Designing a minibinder against 8-oxo-dGTP diphosphatase

The starting design is a 75-residue minibinder of three helices, and the modelling finds no dependable way to seat it on its target, the 8-oxo-dGTP diphosphatase of Halodesulfovibrio. Every structure and every gain or loss in binding described here is computed, and none has been checked by measurement.

The target sequence, which may be one domain of the protein: MKKAITVVAGIVWDGERYLAARRPANAPFGGFWEFPGGKIEPGETPEAALVREFQEELDITPTEWKYWQTLTHEYEELIVTLLFFHITAFEGTLIPQEGHTVQWVMPHEACELDFLKADIPIVQALTTLA

The starting binder sequence: MSEREEIKELFERAIEKIIERIGAEKLSKEELKRLFRLIDEIYEKFKDANLAYDAIPAAEALDGIFEYFEKLKKR

Co-folded model of the target and the binder:
Amino acid sequence: MKKAITVVAGIVWDGERYLAARRPANAPFGGFWEFPGGKIEPGETPEAALVREFQEELDITPTEWKYWQTLTHEYEELIVTLLFFHITAFEGTLIPQEGHTVQWVMPHEACELDFLKADIPIVQALTTLA
Amino acid sequence: MSEREEIKELFERAIEKIIERIGAEKLSKEELKRLFRLIDEIYEKFKDANLAYDAIPAAEALDGIFEYFEKLKKR
């Protein structure tokens, strides 16, 4: 059986714009864009993982969120299940902690950014959210 | 097991699959050099990776190696 992991990801809204994060140049796929998040740890709820990952990566604490949808990607050696949440409120000052560059983008503008392949369906879906 | 060791295991498993399949294929020396050069380049980018943060990039990179190998097989 392939190894399977579950990852949470957050779409942080500020008005009509959302937060896109660019991977550091020295990381795998450096320069590509993604939604912040990470692997759910053993015994952790998806919501707890969401809060923890945003604290670790961006120094903010989500305070309002809503589950949106799940995508499952099957790769040759790994199955990844992505749980996407809308984040509509947070506390703290957003400061990238792991070398990401961040940008607030209109959904339409995000189509011009080089997102990871797995995230492209989400970027596209967000252009039609009315 | 550490998240770095999980990435290493994924790469080792993928490389083993490719080596087994190479024995059944008649790839040229040049094709073999390119294949192993690609494997080395990708491994170097991921040797310090962490599965907790790099799972999707790692999975996509491994798929790229398999896709390249499949193109070589078709000749």

Each round makes several replacements in the incumbent, the best design so far. Replaced residues always belong to the binder.

1. Changing lysine 45 to arginine, proline 57 to arginine and leucine 62 to asparagine is predicted to render the binder less potent at binding than the incumbent. Position 45 lies in helix 2 and the others in helix 3. Neither design docks reliably, so contacts offer no explanation, although asparagine is less hydrophobic than leucine and generally suits a helix less well.

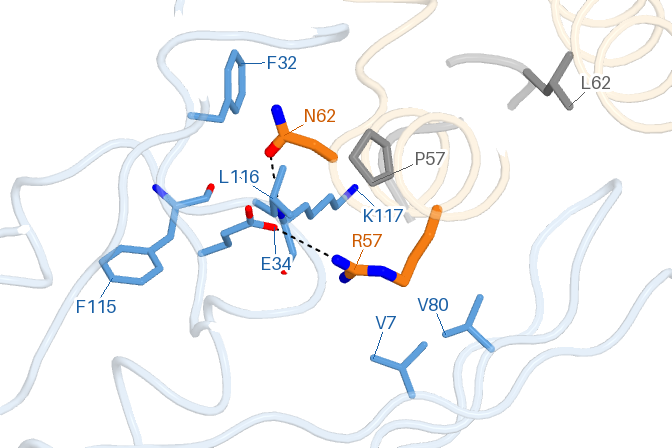
Proline 57 to arginine and leucine 62 to asparagine near target Val7, Phe32, Glu34 and Leu116, with old side chains gray, new ones orange and target residues blue. Here and below, any dashes link polar atoms that lie close in one sampled model; only those that persist from model to model count as bonds in the text.

2. In the variant with phenylalanine 46 to tryptophan, isoleucine 56 to serine and leucine 62 to alanine, the modelled interaction is weakened. Helix 2 gains a larger ring while helix 3 loses hydrophobic bulk. That could disturb packing, but the binder's placement is too uncertain to say where.

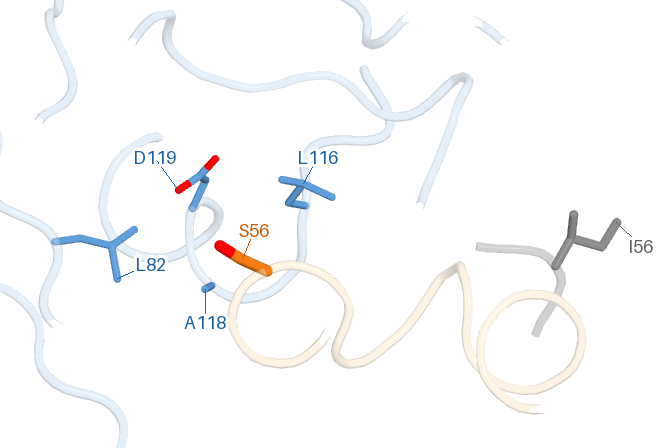
Isoleucine 56 to serine near target Leu82, Leu116, Ala118 and Asp119, with the old binder laid onto the new pose.

3. After changing alanine 52 to serine and aspartate 63 to leucine, the predicted affinity is lower. The loop before helix 3 acquires a hydroxyl, and the helix itself trades a negative charge for a greasy side chain. There are no trustworthy contacts to interpret.

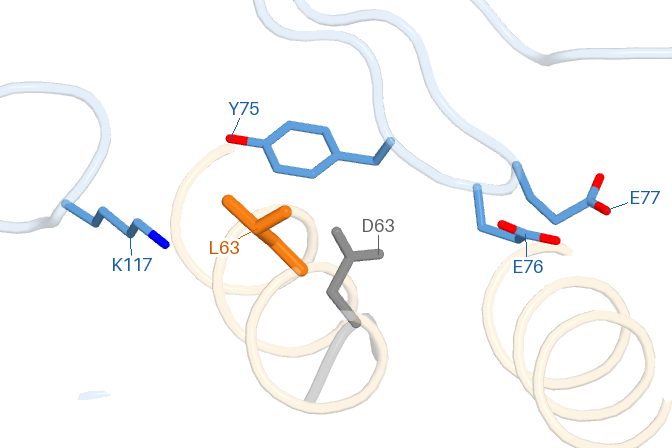
Aspartate 63 to leucine near target Tyr75, Glu76, Glu77 and Lys117.

4. When you change alanine 52 to glutamate and proline 57 to aspartate, the computed affinity falls. Both replacements add negative charge around the start of helix 3. Without a settled pose, we cannot tell what those charges face.

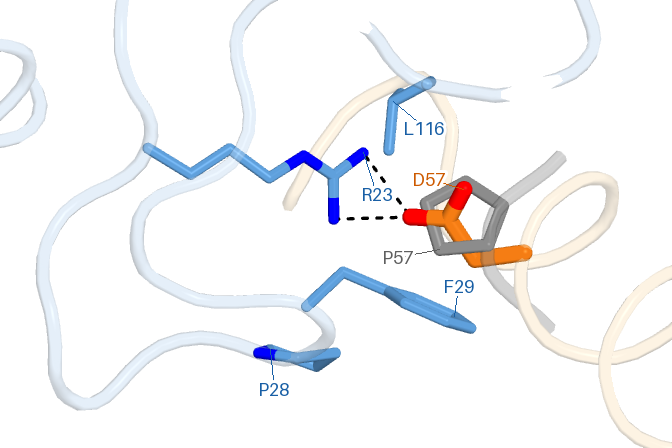
Proline 57 to aspartate near target Arg23, Pro28, Phe29 and Leu116.

5. Carrying glutamate 3 to glutamine, glutamate 6 to arginine and lysine 17 to arginine, the binder is impaired in predicted binding. Helix 1 becomes considerably more positive, yet the binder still finds no definite site, and the cause of the loss stays open.

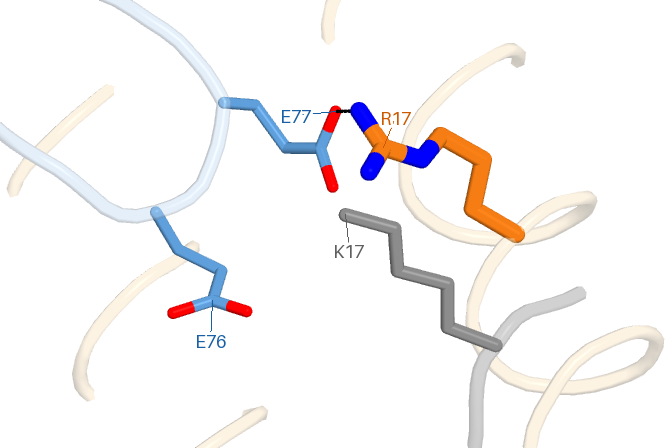
Lysine 17 to arginine near target Glu76 and Glu77.

6. If the binder is given isoleucine 56 to arginine and phenylalanine 66 to isoleucine, it is expected to bind worse. Helix 3 exchanges a branched hydrophobe for a long cation, and loses an aromatic ring further along. Neither replacement can be tied to a reliable contact.

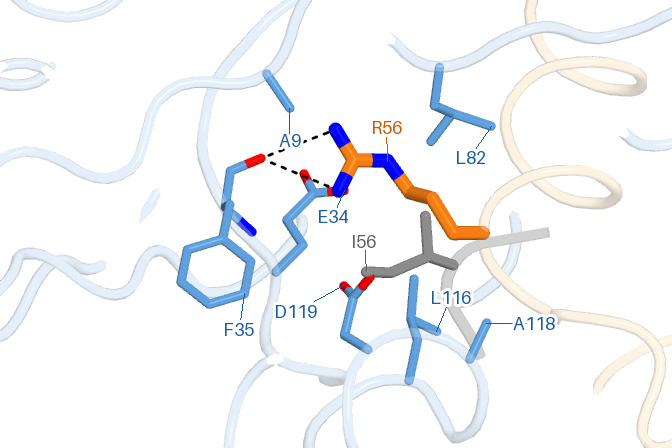
Isoleucine 56 to arginine near target Glu34, Phe35, Leu116 and Asp119, with the old binder laid onto the new pose.

7. Changing leucine 10 to glutamine and alanine 14 to tyrosine is predicted to make the binder less potent at binding. These positions lie one turn apart on helix 1, so a polar amide and a bulky ring arrive on the same face. That face may prefer compact nonpolar residues, though the docking is too doubtful to confirm it.

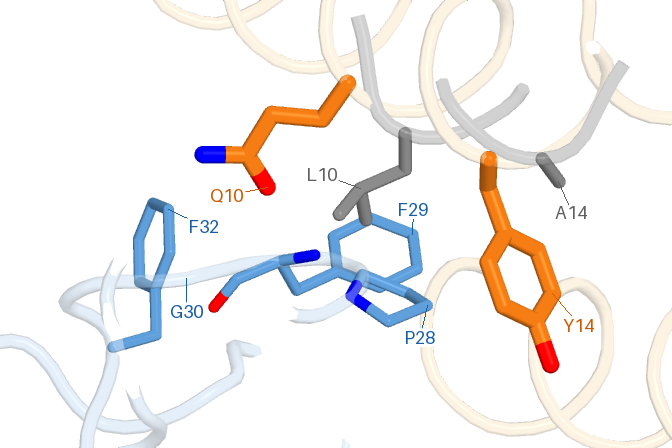
Leucine 10 to glutamine and alanine 14 to tyrosine near target Pro28, Phe29, Gly30 and Phe32, with the old binder laid onto the new pose.

8. In the variant with arginine 13 to lysine, lysine 45 to glutamate and phenylalanine 46 to lysine, the computed interaction is weakened. The helix 1 replacement is conservative, whereas helix 2 has a charge reversed and a ring exchanged for a cation. Again no dependable pose explains the result, and the starting design remains the incumbent.

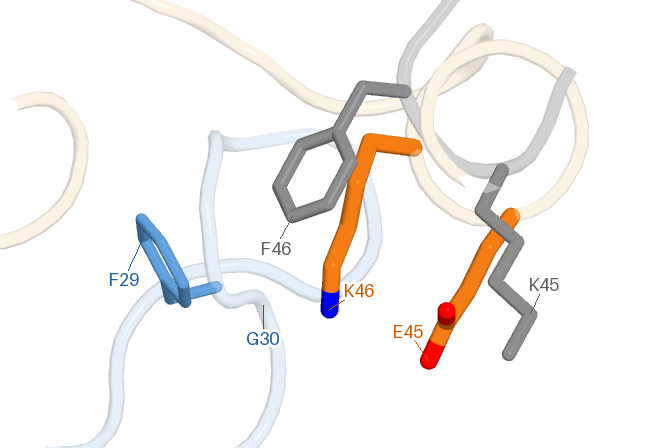
Phenylalanine 46 to lysine and lysine 45 to glutamate near target Phe29 and Gly30, with the old binder laid onto the new pose.

9. After changing leucine 35 to alanine and alanine 55 to leucine, the predicted affinity is higher. The binder now takes up a definite pose, in which Leu55 of helix 3 rests against Ile5 on a target strand. Ala35, in helix 2, has no persistent partner on the target. A longer hydrophobic side chain meeting an isoleucine is a plausible anchor, although the smaller residue at 35 may also change how the helices fit together. Both replacements are carried forward.

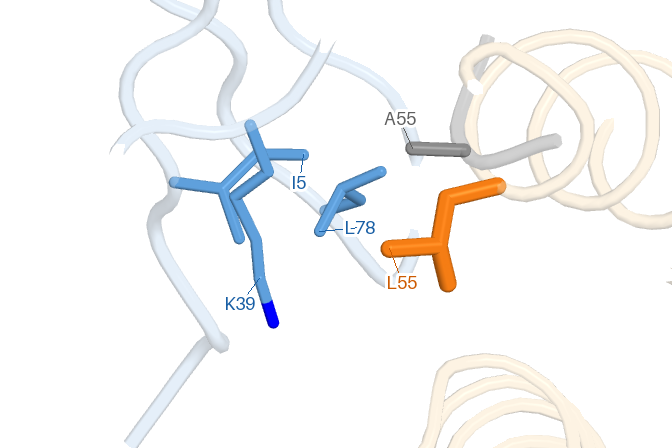
Alanine 55 to leucine near target Ile5, Lys39 and Leu78.

10. When you change leucine 10 to isoleucine, lysine 45 to glutamate and tyrosine 53 to serine, the modelled affinity falls. In the incumbent, Leu10 lies against target Glu77 and Leu78, Lys45 grazes target Pro28, and the loop residue Tyr53 nestles among target Val7, Glu34, Gly37, Gly38 and Leu82. The variant no longer docks reliably. Serine is probably too short to fill the space the ring occupies, but the other replacements may share the blame. The incumbent stands.

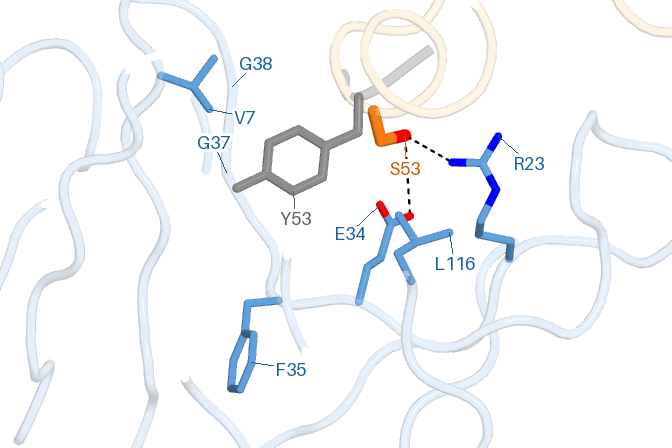
Tyrosine 53 to serine near target Val7, Glu34, Gly37 and Gly38.

11. Carrying isoleucine 15 to lysine, lysine 33 to glutamate and tyrosine 53 to lysine, the binder is improved in predicted binding. Positions 15 and 33, in helices 1 and 2, make no lasting target contact before or after. Lys53 keeps the tyrosine's packing against target Val7 and Gly37, and adds a hydrogen bond to the backbone of target Phe35 and a salt bridge with target Asp119. Lysine seems to suit this site because its hydrocarbon stem can pack while its charged tip reaches polar partners, though its effect is not isolated. All three replacements enter the incumbent.

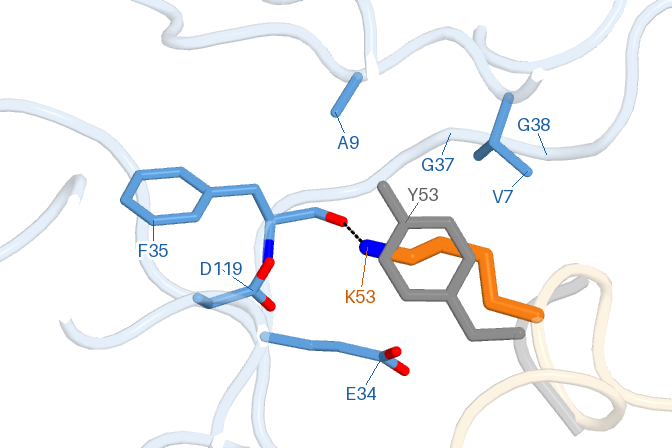
Tyrosine 53 to lysine near target Val7, Phe35, Gly37 and Asp119.

12. If the binder is given isoleucine 22 to leucine, alanine 24 to proline and phenylalanine 36 to leucine, it is expected to bind better. These positions lie in helix 1, the following loop and helix 2, and none steadily engages the target in either design. Elsewhere, binder Ile56 even loses its packing against target Tyr75. The contacts therefore do not explain the gain, and a loop stiffened by proline is only a guess. This variant becomes the incumbent.

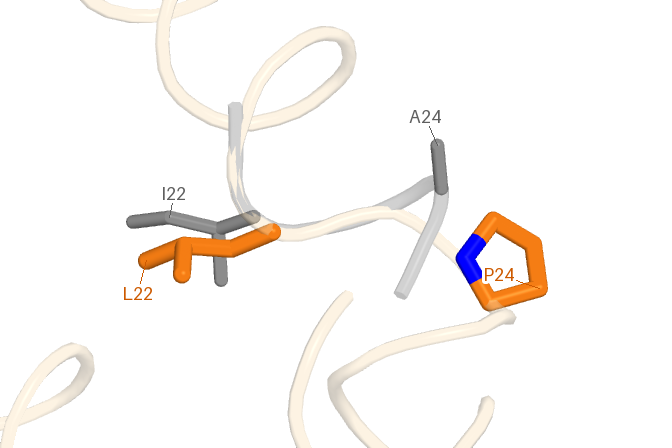
Isoleucine 22 to leucine and alanine 24 to proline, with no target residue close enough to draw.

13. Changing arginine 21 to histidine and phenylalanine 66 to methionine is predicted to leave the binder less potent at binding. Arg21, in helix 1, forms a salt bridge with target Glu76, which the shorter and mostly neutral histidine does not maintain. Met66 lies against that same glutamate, as Phe66 does. The missing charge pair is thus the likelier cause, and neither replacement is kept.

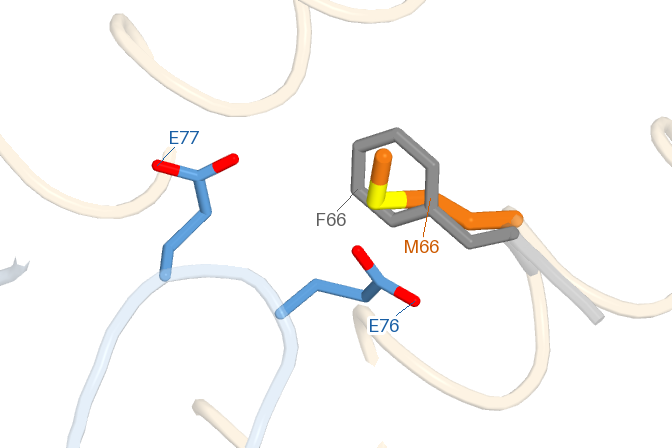
Phenylalanine 66 to methionine near target Glu76 and Glu77.

14. In the variant with methionine 1 to isoleucine, arginine 13 to valine and phenylalanine 46 to tyrosine, the modelled interaction is greatly weakened. Position 1 gives up only a faint contact with target Lys39. Val13 cannot reproduce the arginine's salt bridge to target Glu77, and Tyr46 merely brushes target Phe29, where Phe46 packs against both Pro28 and Phe29. Binder Leu51 also comes away from target Arg23, Ala27 and His100. New packing by binder Ala52, Ile56 and Glu60, against target Lys39, Tyr75 and Leu116 respectively, suggests a shift that fails to repay these losses. The incumbent stays.

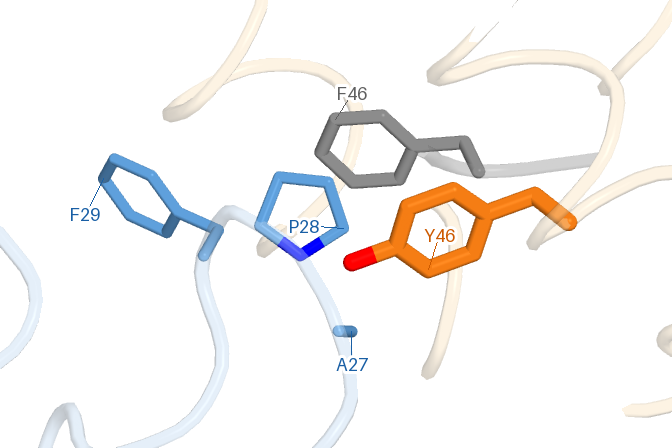
Phenylalanine 46 to tyrosine near target Ala27, Pro28 and Phe29.

15. After changing leucine 10 to tyrosine, arginine 13 to aspartate and aspartate 63 to glutamine, the predicted affinity is much lower. Tyr10 keeps the leucine's partners, but Asp13 loses the salt bridge and sets a like charge near target Glu77. Gln63 retains a hydrogen bond to the backbone of target Glu76 while losing the packing against Tyr75 and Glu76. Binder Lys17 also loses its hydrogen bond and salt bridge to that glutamate, and binder Leu51 leaves target Arg23. A loosened hold on the acidic loop probably outweighs the new contacts of binder Ala52 with target Lys39 and of binder Lys53 with target Glu34 and Glu57. The variant is dropped.

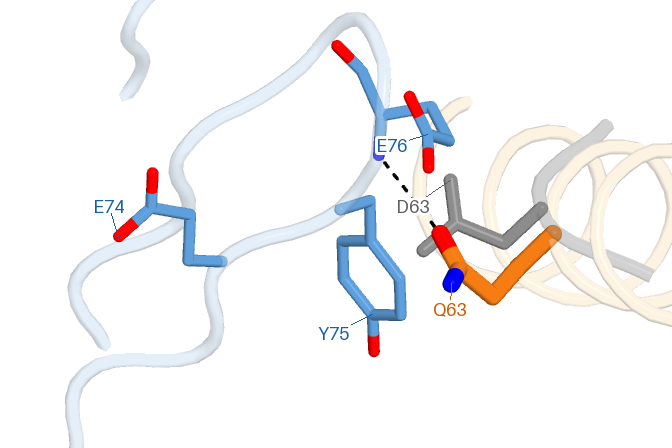
Aspartate 63 to glutamine near target Glu74, Tyr75 and Glu76.

16. When you change phenylalanine 46 to glutamate and alanine 52 to serine, the computed affinity falls steeply. The binder loses its defined placement. A carboxylate is a poor substitute for a ring lying against the nonpolar target residues Pro28 and Phe29, which may explain much of this. Ala52 only skims the target, around Gly37, Gly38, Lys39 and several glutamates, but a cost from serine cannot be excluded. Neither replacement is kept.

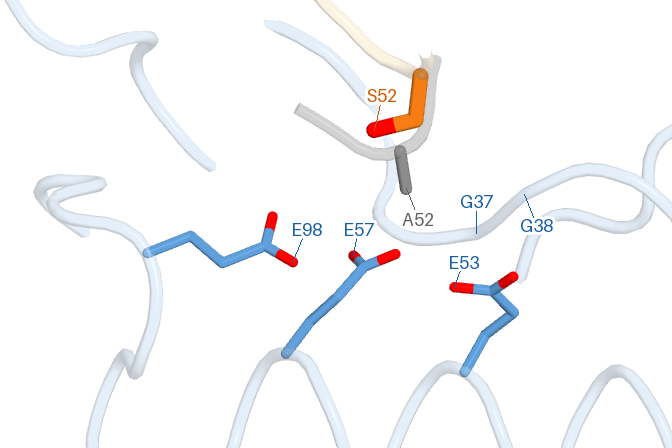
Alanine 52 to serine near target Gly37, Gly38, Glu53, Glu57 and Glu98, with the variant laid onto the earlier design's pose.

17. Carrying leucine 51 to aspartate, lysine 53 to tyrosine and leucine 55 to alanine, the binder is impaired in modelled binding. The loop residue Leu51 packs against target Arg23, Pro24, Ala27 and His100, whereas Asp51 only just reaches target Glu98 and His100. Tyr53 holds no stable contact this time, and Ala55 scarcely meets target Ile5 and Leu78. Binder Phe46 leaves target Phe29, and binder Glu60 loses its hydrogen bond to the backbone of target Ala118. Binder Ile56, Pro57 and Glu60 gain some packing, apparently too little to offset the loss of neighboring anchors. The incumbent stands.

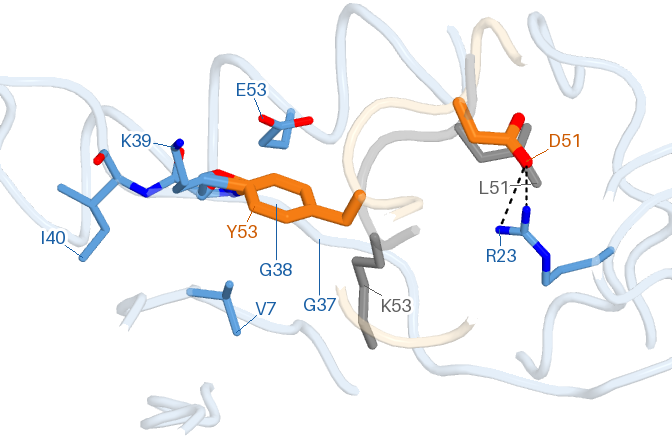
Lysine 53 to tyrosine and leucine 51 to aspartate near target Val7, Arg23, Gly37, Lys39 and Glu53.

18. If the binder is given lysine 53 to glutamine and alanine 59 to tryptophan, it is expected to bind far worse. No reliable pose survives. Glutamine lacks the charge that pairs Lys53 with target Asp119, and tryptophan may not fit where Ala59 of helix 3 sits against target Tyr75 and Leu78. Either or both could be responsible, and the variant is set aside.

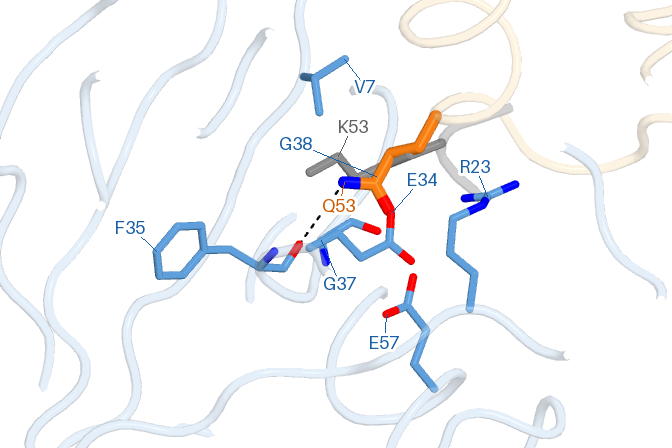
Lysine 53 to glutamine near target Val7, Glu34, Phe35 and Gly37.

19. Changing leucine 38 to glutamate and lysine 74 to asparagine is predicted to render the binder more potent at binding. Neither position, in helices 2 and 3 respectively, has a lasting target contact before or after. Elsewhere, binder Ala49 settles against target Ala27, and binder Lys53 gains packing and a salt bridge with target Glu53. Meanwhile binder Phe46 leaves target Phe29, and binder Leu51 leaves target Arg23 and His100. The benefit appears indirect, and this mixed exchange does not clearly explain it. Both replacements are kept.

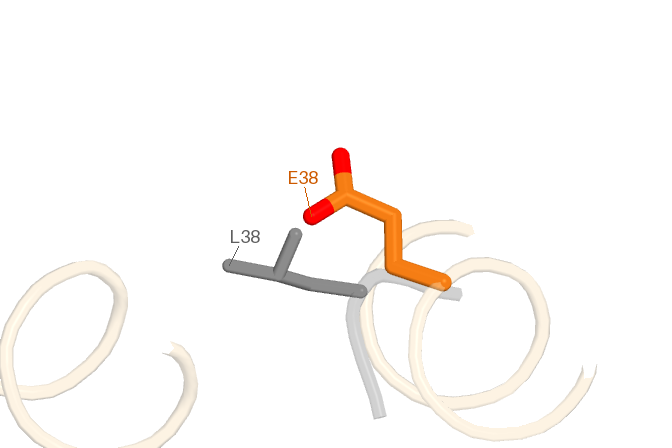
Leucine 38 to glutamate, with no target residue close enough to draw.

The design from round 19 is the best overall, combining the replacements of rounds 9, 11, 12 and 19. It is predicted to bind far better than the start, and its interface is modelled with confidence.

The final binder sequence: MSEREEIKELFERAKEKIIERLGPEKLSKEELERALREIDEIYEKFKDANLAKDLIPAAEALDGIFEYFEKLKNR

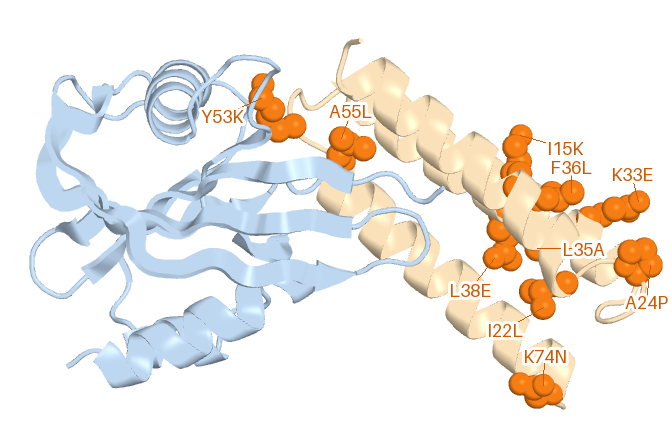
The whole final complex, with the target pale blue, the binder pale orange and the side chains that differ from the start as orange spheres.

What does this target want from a binder? The predictions favor a long, positive side chain at binder position 53 and a sizeable aliphatic one at 55. In the final model, Lys53 forms salt bridges with target Glu53 and Glu56, and Leu55 covers target Ile5. The other retained replacements make no steady target contact, so the rest of the fold seems to matter too. Because no replacement is tested alone, each preference is an inference.

Around the target loop from Tyr75 to Leu78, the predictions favor positive charge on helix 1 and a close fit. Binder Lys17 pairs with target Glu76 and Glu77, and binder Arg21 with Glu76. Binder Leu10 and Ala14 lie against target Glu77, and binder Phe66 against target Glu76, whose backbone is hydrogen-bonded to binder Asp63. The small binder Ala59 fits against target Tyr75 and Leu78. Charge matching is local, however, since binder Glu6 pairs with target Lys3 and Lys39, and binder Asp54 with target Arg23.

The remaining interface is largely nonpolar. Binder Phe46, Ala49, Leu51 and Ala61 cover the target loop from Pro24 to Phe29. In the final model binder Ile56 meets target Val7, Tyr75 and Val80, and binder Pro57 meets target Arg23 and Leu116. Binder Glu60 adds hydrogen bonds to target Tyr75 and the backbone of target Lys117.

The predictions disfavor designs that remove the charge at binder position 53, shrink Leu55, put a bulky residue at 59, or make 46, 51 or 56 more polar. They also argue against giving up Asp63, Arg21 or Arg13 near the target's acidic loop, although Arg13 is not among the final model's contacts.